The target is a bacterial GIY-YIG catalytic domain protein.

Target sequence: MDPGPRRGDGGMMEKKFWVYMLASKEYGTLYIGVTSDLKKRIWEHKSKVAEGFTEKYDVQNLVWFEEHQNAESAITREKQMKEWKREWKLNRIKDMNPEWRDLYEDICK

Starting minibinder: QKKLSDKTLDIIFDIKDRFDMAYLAIMEELSPKGKESKKKAVYKIYKKVQKGYYQLFEKYLYSEDDDEDDD

Predicted starting complex, target first:
């Protein structure tokens, strides 16, 4: 059985990595993270809020993300972004997602 | 020189995420009370842990030994 996948299906894994930002609301509290599985990671954040562990600040909306081909690139980017002024983070969100939509449903499709 | 496996890397990402989220929760708890000296102390601890976290990645992800021929 040889399906023609969109990628080379020779047993080589194409590992992707993601830098992402969560927000509590438009112009709210921001969180920056890195992961190898964006859908799973955002689901985990939303599940933690539902459990009440982080209920107080409710940072669960995916407002920005960036794909990287390797962990080194993603980690380097996340480190830089955590040192950015808040205004710079907000500008990146406005460039990609000016309506501050929760992008989670977009990545789940 | 050893590199982190994908599985180990994913676990470290999860641990970092849990620590960073705990930090945000602590800082939110301290904010409405005007506890600036406690916020500074927590921030200093947080930055030391972040430094260690990034040093771990730097040591095991940016390995120069991976440029060996592995035929």
């Amino acid at each position: 059985m040889d399906p023609g996948p969109r990628r080379g299906d020779g047993g080589m894994m194409e590992k992707k990595f993601w830098v992402y930002m969560l927000a509590s609301k438009e112009y709210g509290t921001l969180y920056i993270g890195v992961t190898s599985d964006l859908k799973k990671r955002i689901w985990e954040h939303k599940s933690k809020v539902a459990e009440g562990f982080t209920e107080k600040y409710d940072v669960q909306n995916l407002v920005w993300f960036e794909e990287h081909q390797n962990a080194e690139s993603a980690i380097t980017r996340e480190k830089q972004m955590k040192e950015w002024k808040r205004e710079w983070k907000l500008n990146r969100i406005k460039d990609m997602n000016p309506e501050w939509r929760d992008l989670y449903e977009d990545i789940c499709k | 020189q050893k590199k982190l496996s994908d599985k180990t890397l994913d676990i470290i990402f999860d641990i970092k995420d849990r620590f960073d989220m705990a930090y945000l929760a602590i800082m939110e708890e301290l904010s409405p009370k005007g506890k600036e000296s406690k916020k500074k102390a927590v921030y200093k601890i947080y930055k030391k842990v972040q430094k260690g976290y990034y040093q771990l990645f730097e040591k095991y992800l940016y390995s120069e030994d991976d440029d060996e021929d592995d035929d």

Every structure and outcome here reflects a computer model's picture of the interface rather than a laboratory measurement.

What does D10Q/D20W do to the starting design, the first baseline?

Prediction: It is expected to diminish binding, and the model cannot place the binder reliably. In the baseline, binder Asp10 forms a salt bridge with target Lys15, and Asp20 forms one with target Lys82. Losing either charge, or fitting a bulky tryptophan beside target Tyr31, could be responsible.

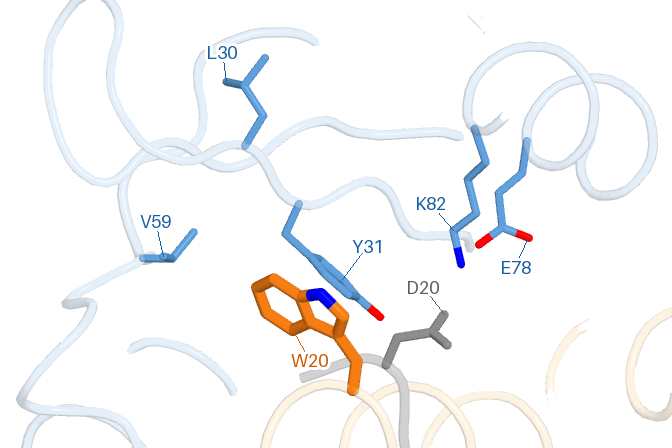
D20W near target Tyr31, Glu78 and Lys82, with the old side chain gray, the new one orange and target residues blue. Throughout, dashed lines are the polar contacts of just the one model drawn; the text goes by what most predictions agree on, which may be fewer bonds.

How does Q50A/Y54R fare?

Prediction: Modelled binding diminishes, again without a trustworthy pose. Binder Gln50 only grazes target Lys82, whereas Tyr54 lies against target Ile75, Glu78 and Lys79 and hydrogen-bonds to Glu78. An arginine may be unwelcome so near the target's lysines.

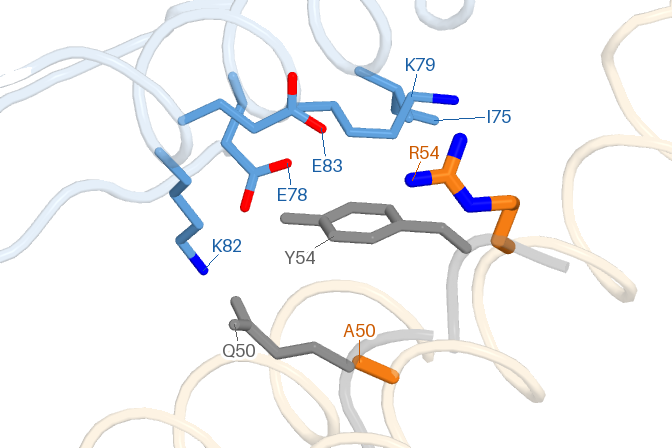
Q50A and Y54R with target Ile75, Glu78, Lys79 and Lys82.

What happens with D17N/R18F?

Prediction: Expected binding is about unchanged, so the baseline stays. Binder Asn17 keeps aspartate's hydrogen bonds to target Tyr31 and His45, but loses the one to Tyr20 and the salt bridge to Arg41. Binder Phe18 removes a positive charge near target Lys48 and touches Phe53, which may offset those losses.

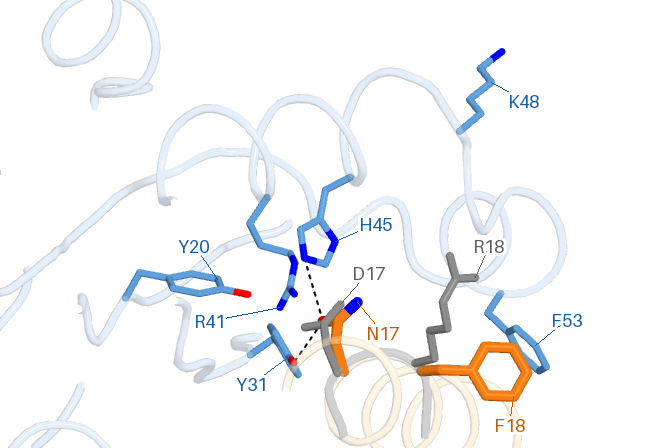
D17N and R18F with target Tyr20, Tyr31, Arg41, His45, Lys48 and Phe53.

And D6S/L24I?

Prediction: These swaps are predicted to boost binding, and both enter the baseline. Their own contacts hardly explain it: binder Ser6 still touches target Lys15, while Ile24 keeps target Tyr31 but loses Tyr57. A shift along the first helix may matter more. Binder Asp10 trades its Lys15 salt bridge for hydrogen bonds involving the backbone at target Ser36 and Arg41, and binder Asp14 gains a salt bridge to target Lys48.

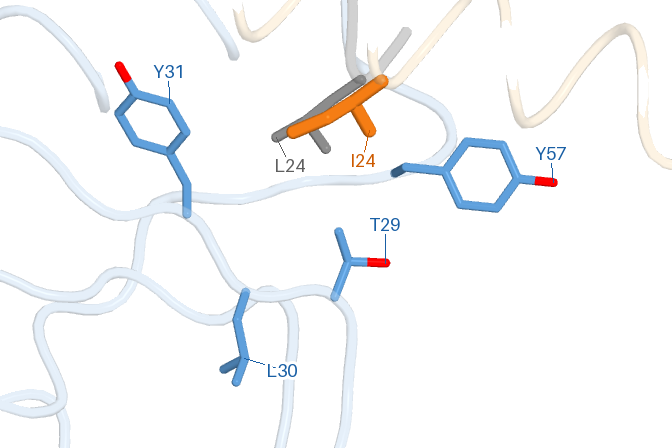
L24I beside target Thr29, Leu30, Tyr31 and Tyr57.

Where does D10E/M21R lead?

Prediction: The pair is predicted to diminish binding. Binder Glu10 retains aspartate's hydrogen bonds and adds a salt bridge to target Arg41. Binder Arg21 hydrogen-bonds to target His45 and the Val59 backbone, but gives up methionine's packing against Tyr31 and Val59. New polar contacts may not repay the loss of that nonpolar fit.

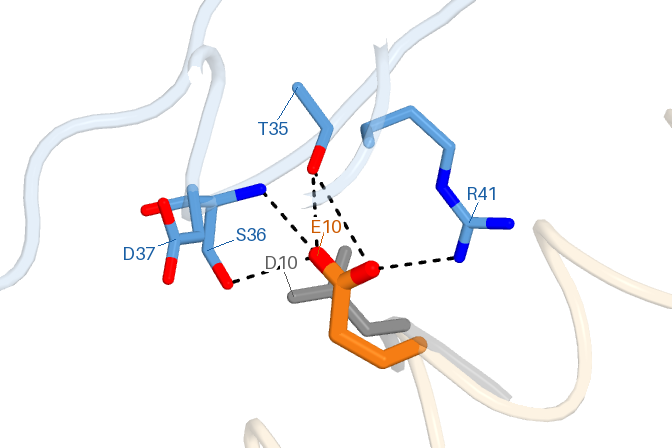
D10E with target Thr35, Ser36 and Arg41.

What comes of F13L/D17H?

Prediction: Computed binding holds roughly steady, and neither swap is adopted. Binder Leu13 still meets target Phe17 and Val34, but misses Thr35 and Ile75, which phenylalanine reached. Binder His17 loses the Arg41 salt bridge and the Tyr20 hydrogen bond, yet, like asparagine, still hydrogen-bonds to target Tyr31 and His45. Those two bonds may be what this position chiefly needs.

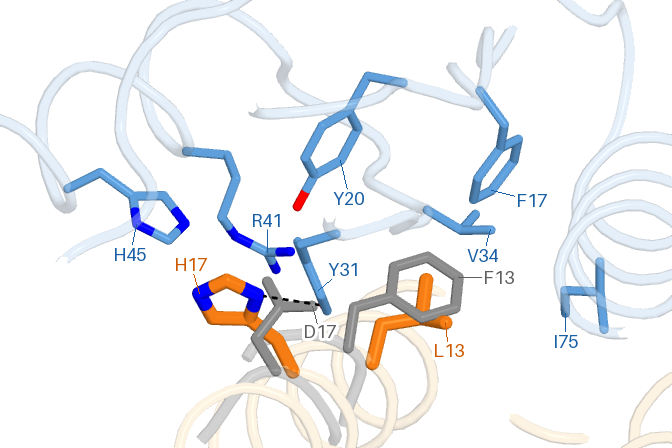
F13L and D17H with target Phe17, Tyr31, Val34, Arg41, His45 and Ile75.

How about M21S/A22I?

Prediction: A large drop in binding is predicted. Binder Ser21 merely brushes target His45 and Lys48, where methionine nestled against Tyr31 and Val59. Binder position 22 has no lasting target contact with either residue. Lost nonpolar bulk at 21 is the likelier cause, though isoleucine could also disturb the binder's own helix.

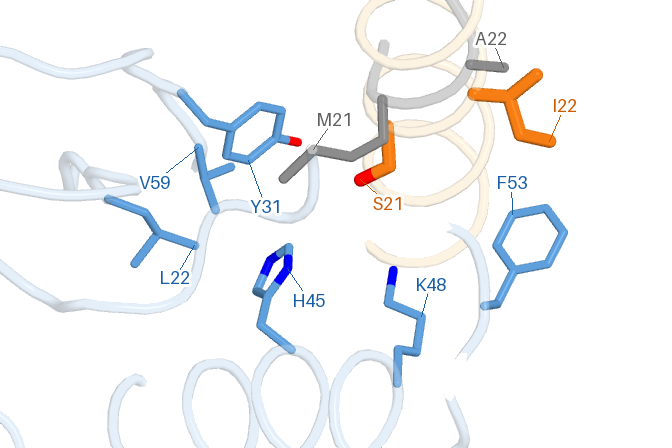
M21S and A22I with target Tyr31, His45, Lys48, Phe53 and Val59.

What is the effect of F13L/P32D?

Prediction: Modelled binding gets a boost, and this design becomes the baseline. Binder Leu13 now touches target Phe17, Val34 and Ile75, covering most of phenylalanine's patch. In the binder's loop, Asp32 forms a salt bridge with target Lys56, where proline had no regular partner. That bridge plausibly helps, but neither swap is tested alone. Binder Asp10 also returns to target Lys15, while Asp14 lets go of Lys48.

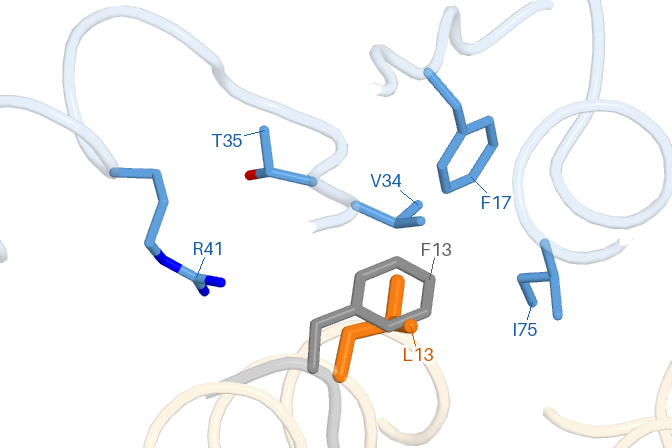
F13L among target Phe17, Val34, Thr35 and Ile75.

What does D14H/E28Q do?

Prediction: It leaves predicted binding much as it was, and the baseline stands. Binder His14 loses a salt bridge to target Arg41 but also removes a negative charge near Glu44, so the effects may cancel. Binder Gln28 preserves glutamate's hydrogen bond to target Thr29, which requires no charge.

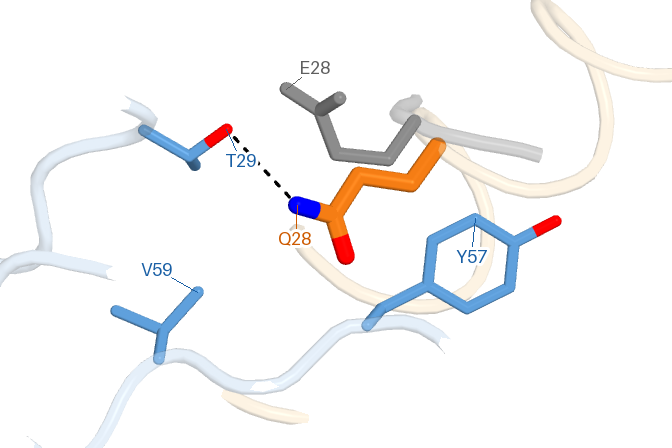
E28Q near target Thr29, Tyr57 and Val59.

How does L9I/E29Y compare?

Prediction: Binding is expected to diminish. Binder Ile9 rests on target Phe17 just as leucine does, and Tyr29 adds contact with target Tyr57 where glutamate had nothing stable. These contacts do not account for the decline.

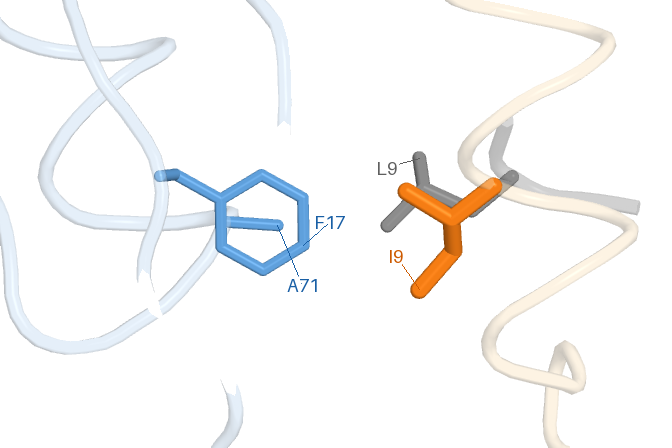
L9I beside target Phe17 and Ala71.

What follows from Q50N/D70Y?

Prediction: Little changes in computed binding, and the baseline is retained. Binder Gln50 and Asp70 only skim target Lys82 and Met1, respectively, and their replacements find no steady partner. Both seem peripheral.

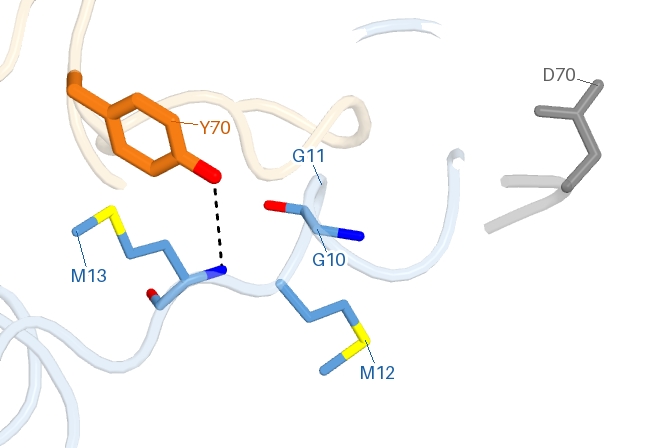
D70Y near target Gly10, Gly11, Met12 and Met13, with the old binder overlaid on the new pose.

What about D17P/E58K?

Prediction: This design is predicted to diminish binding sharply. Binder Pro17 touches target Arg41 but makes none of aspartate's hydrogen bonds to Tyr20, Tyr31 and His45, and proline tends to disrupt helices. On the second helix, binder Lys58 forfeits glutamate's salt bridge to target Lys79. Both losses could contribute.

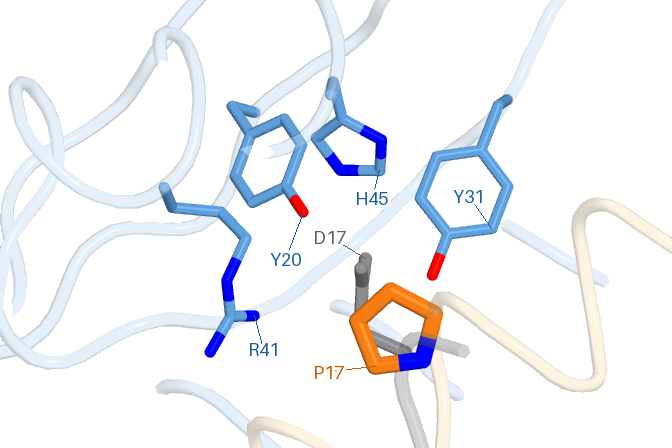
D17P with target Tyr20, Tyr31, Arg41 and His45.

How does the binder respond to D14S/Q50L?

Prediction: Its modelled binding diminishes. Binder Ser14 gives up the salt bridge to target Arg41, while Leu50 settles against target Lys82. Histidine at 14 lost the same bridge without an overall penalty, so that alone is a poor explanation. Binder Ser6 and Asp10 also lose their polar links to target Lys15, which may matter.

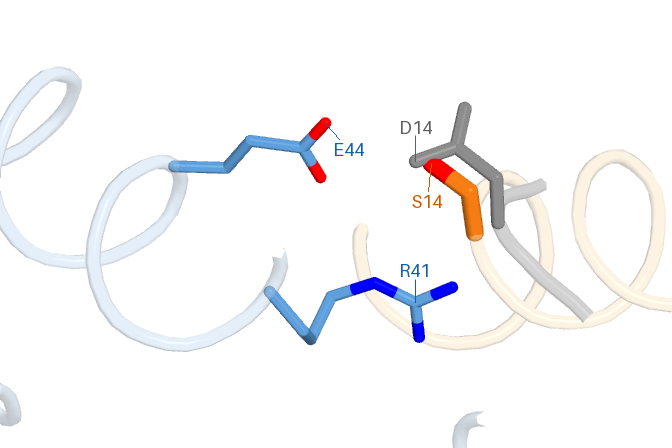
D14S near target Arg41 and Glu44.

What does D20N/E29M bring?

Prediction: Diminished binding is the computed result. Binder Asn20 stays against target Tyr31 and removes a like charge near Glu78, but loses the salt bridge to Lys82. Binder Met29 gains contact with target Phe53. Asparagine is nearly aspartate's shape, so the charge may be valuable, although tyrosine at 29 also accompanied a decline.

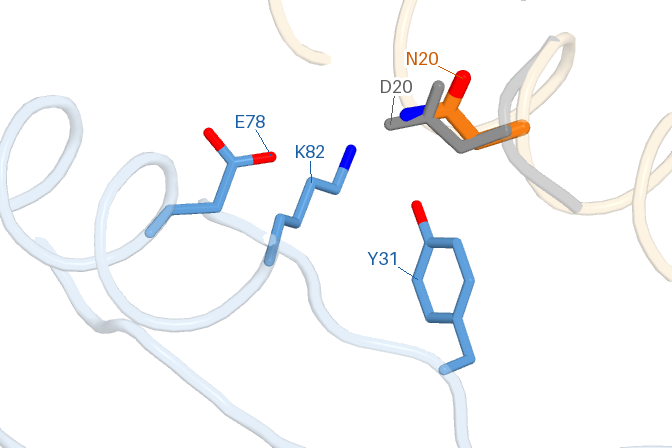
D20N with target Tyr31, Glu78 and Lys82.

Where does D17A/E28D leave the design?

Prediction: The swaps are expected to diminish binding. Binder Ala17 touches target Arg41 but cannot hydrogen-bond to Tyr20, Tyr31 or His45 as aspartate does. The shorter binder Asp28 loses target Thr29 and lies against Lys56 instead. The contrast with asparagine and histidine suggests that position 17 needs hydrogen-bonding groups.

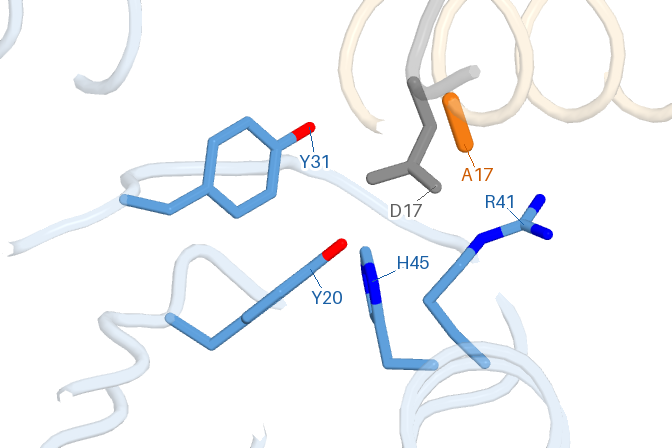
D17A with target Tyr20, Tyr31, Arg41 and His45.

What happens under D20V/E28Y?

Prediction: Predicted binding diminishes greatly. Binder Tyr28 keeps the hydrogen bond to target Thr29 and adds packing with Tyr57. Binder Val20 still touches target Tyr31 but cannot pair with Lys82. That loss, together with valine's poor fit to helices, seems the likelier cause.

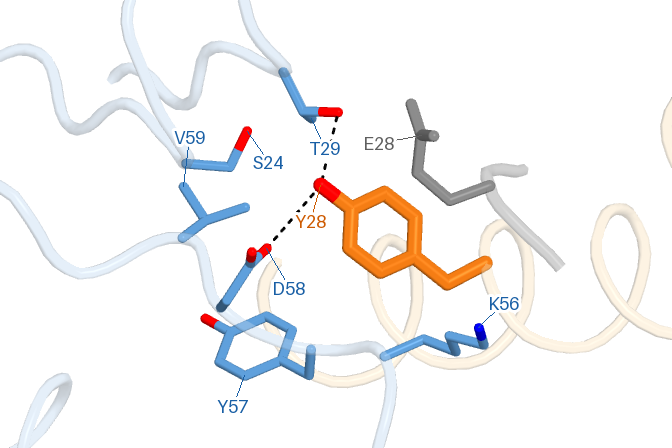
E28Y near target Thr29, Lys56 and Tyr57.

How does D20R/K47Q turn out?

Prediction: The model expects a steep loss of binding and finds no dependable pose. The swaps remove two salt bridges, from binder Asp20 to target Lys82 and from binder Lys47 to target Glu83. Arginine could in principle pair with target Glu78, but may instead be repelled by Lys82.

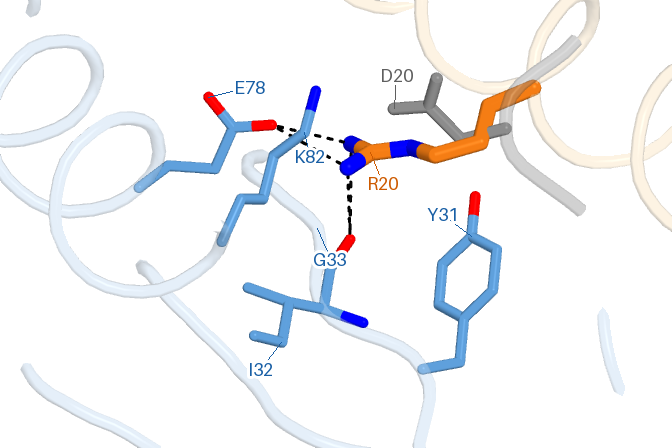
D20R with target Tyr31, Glu78 and Lys82.

What results from D10N/K16S?

Prediction: Binding is predicted to diminish markedly, with the binder's placement left uncertain. In the baseline, binder Asp10 pairs with target Lys15 and hydrogen-bonds to Ser36, while binder Lys16 pairs with target Glu78. Neutralizing both probably removes charges that help align the first helix.

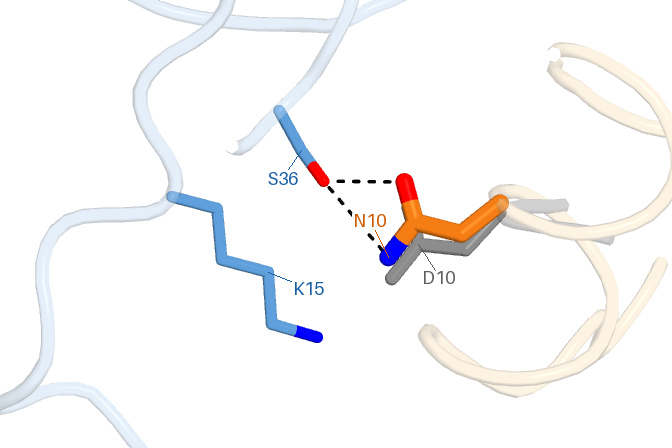
D10N beside target Lys15 and Ser36.

And what does Y54D/Y62F do?

Prediction: Together they boost computed binding, and both join the baseline. Binder Asp54 gives up tyrosine's contacts with target Ile75 and Glu78 but forms a salt bridge with Lys79. Binder Phe62 lies against target Glu72, as tyrosine did. Given the decline with arginine at 54, a negative charge plausibly suits this spot, though the swaps are not separated.

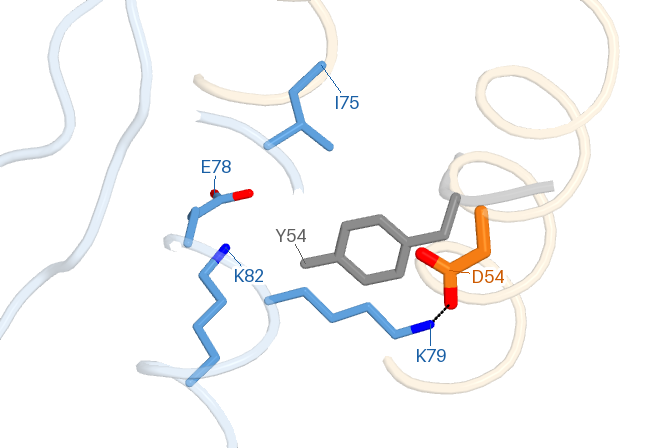
Y54D with target Ile75, Glu78, Lys79 and Lys82.

That design is the best overall. It carries D6S/F13L/L24I/P32D/Y54D/Y62F and is predicted to bind far better than the start, with a confidently modelled interface.

Final sequence: QKKLSSKTLDIILDIKDRFDMAYIAIMEELSDKGKESKKKAVYKIYKKVQKGYDQLFEKYLFSEDDDEDDD

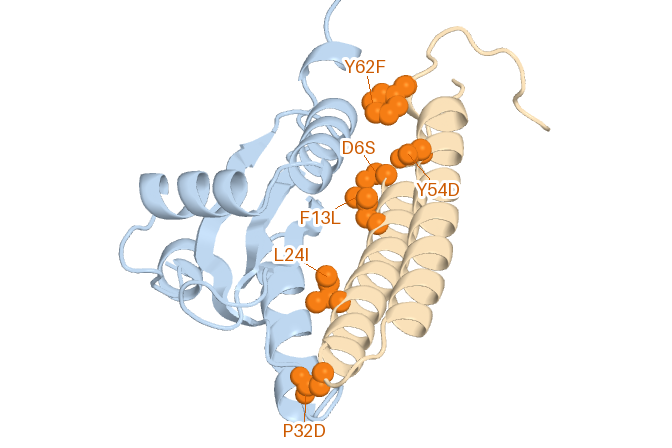
The final complex, with the target pale blue, the binder pale orange and side chains that differ from the start as orange spheres.

What does this target want from a binder? Since the swaps come in pairs, each preference is an inference. The predictions favor a first helix with a hydrogen-bonding side chain at 17, facing target Tyr31 and His45. Aspartate also reaches Tyr20 and Arg41, while asparagine and histidine appear tolerated.

They favor nonpolar binder residues on either side: Leu9 and Leu13 against target Phe17, and Met21, Ile24 and Ala25 by target Tyr57. On the second helix, binder Phe57, Leu61 and Phe62 cover target Ile75, Ala71 and Glu72.

Around this core, they favor matched charges: binder Asp20, Asp32 and Asp54 opposite target Lys82, Lys56 and Lys79, and binder Lys16 opposite target Glu78. Binder Asp10, hydrogen-bonded to target Ser36, is also worth keeping.

The predictions argue against replacing Asp10 or Asp20, and against proline or alanine at 17, serine or arginine at 21, and arginine at 54. Extra contacts alone, such as those from tyrosine or methionine at 29, do not ensure stronger predicted binding.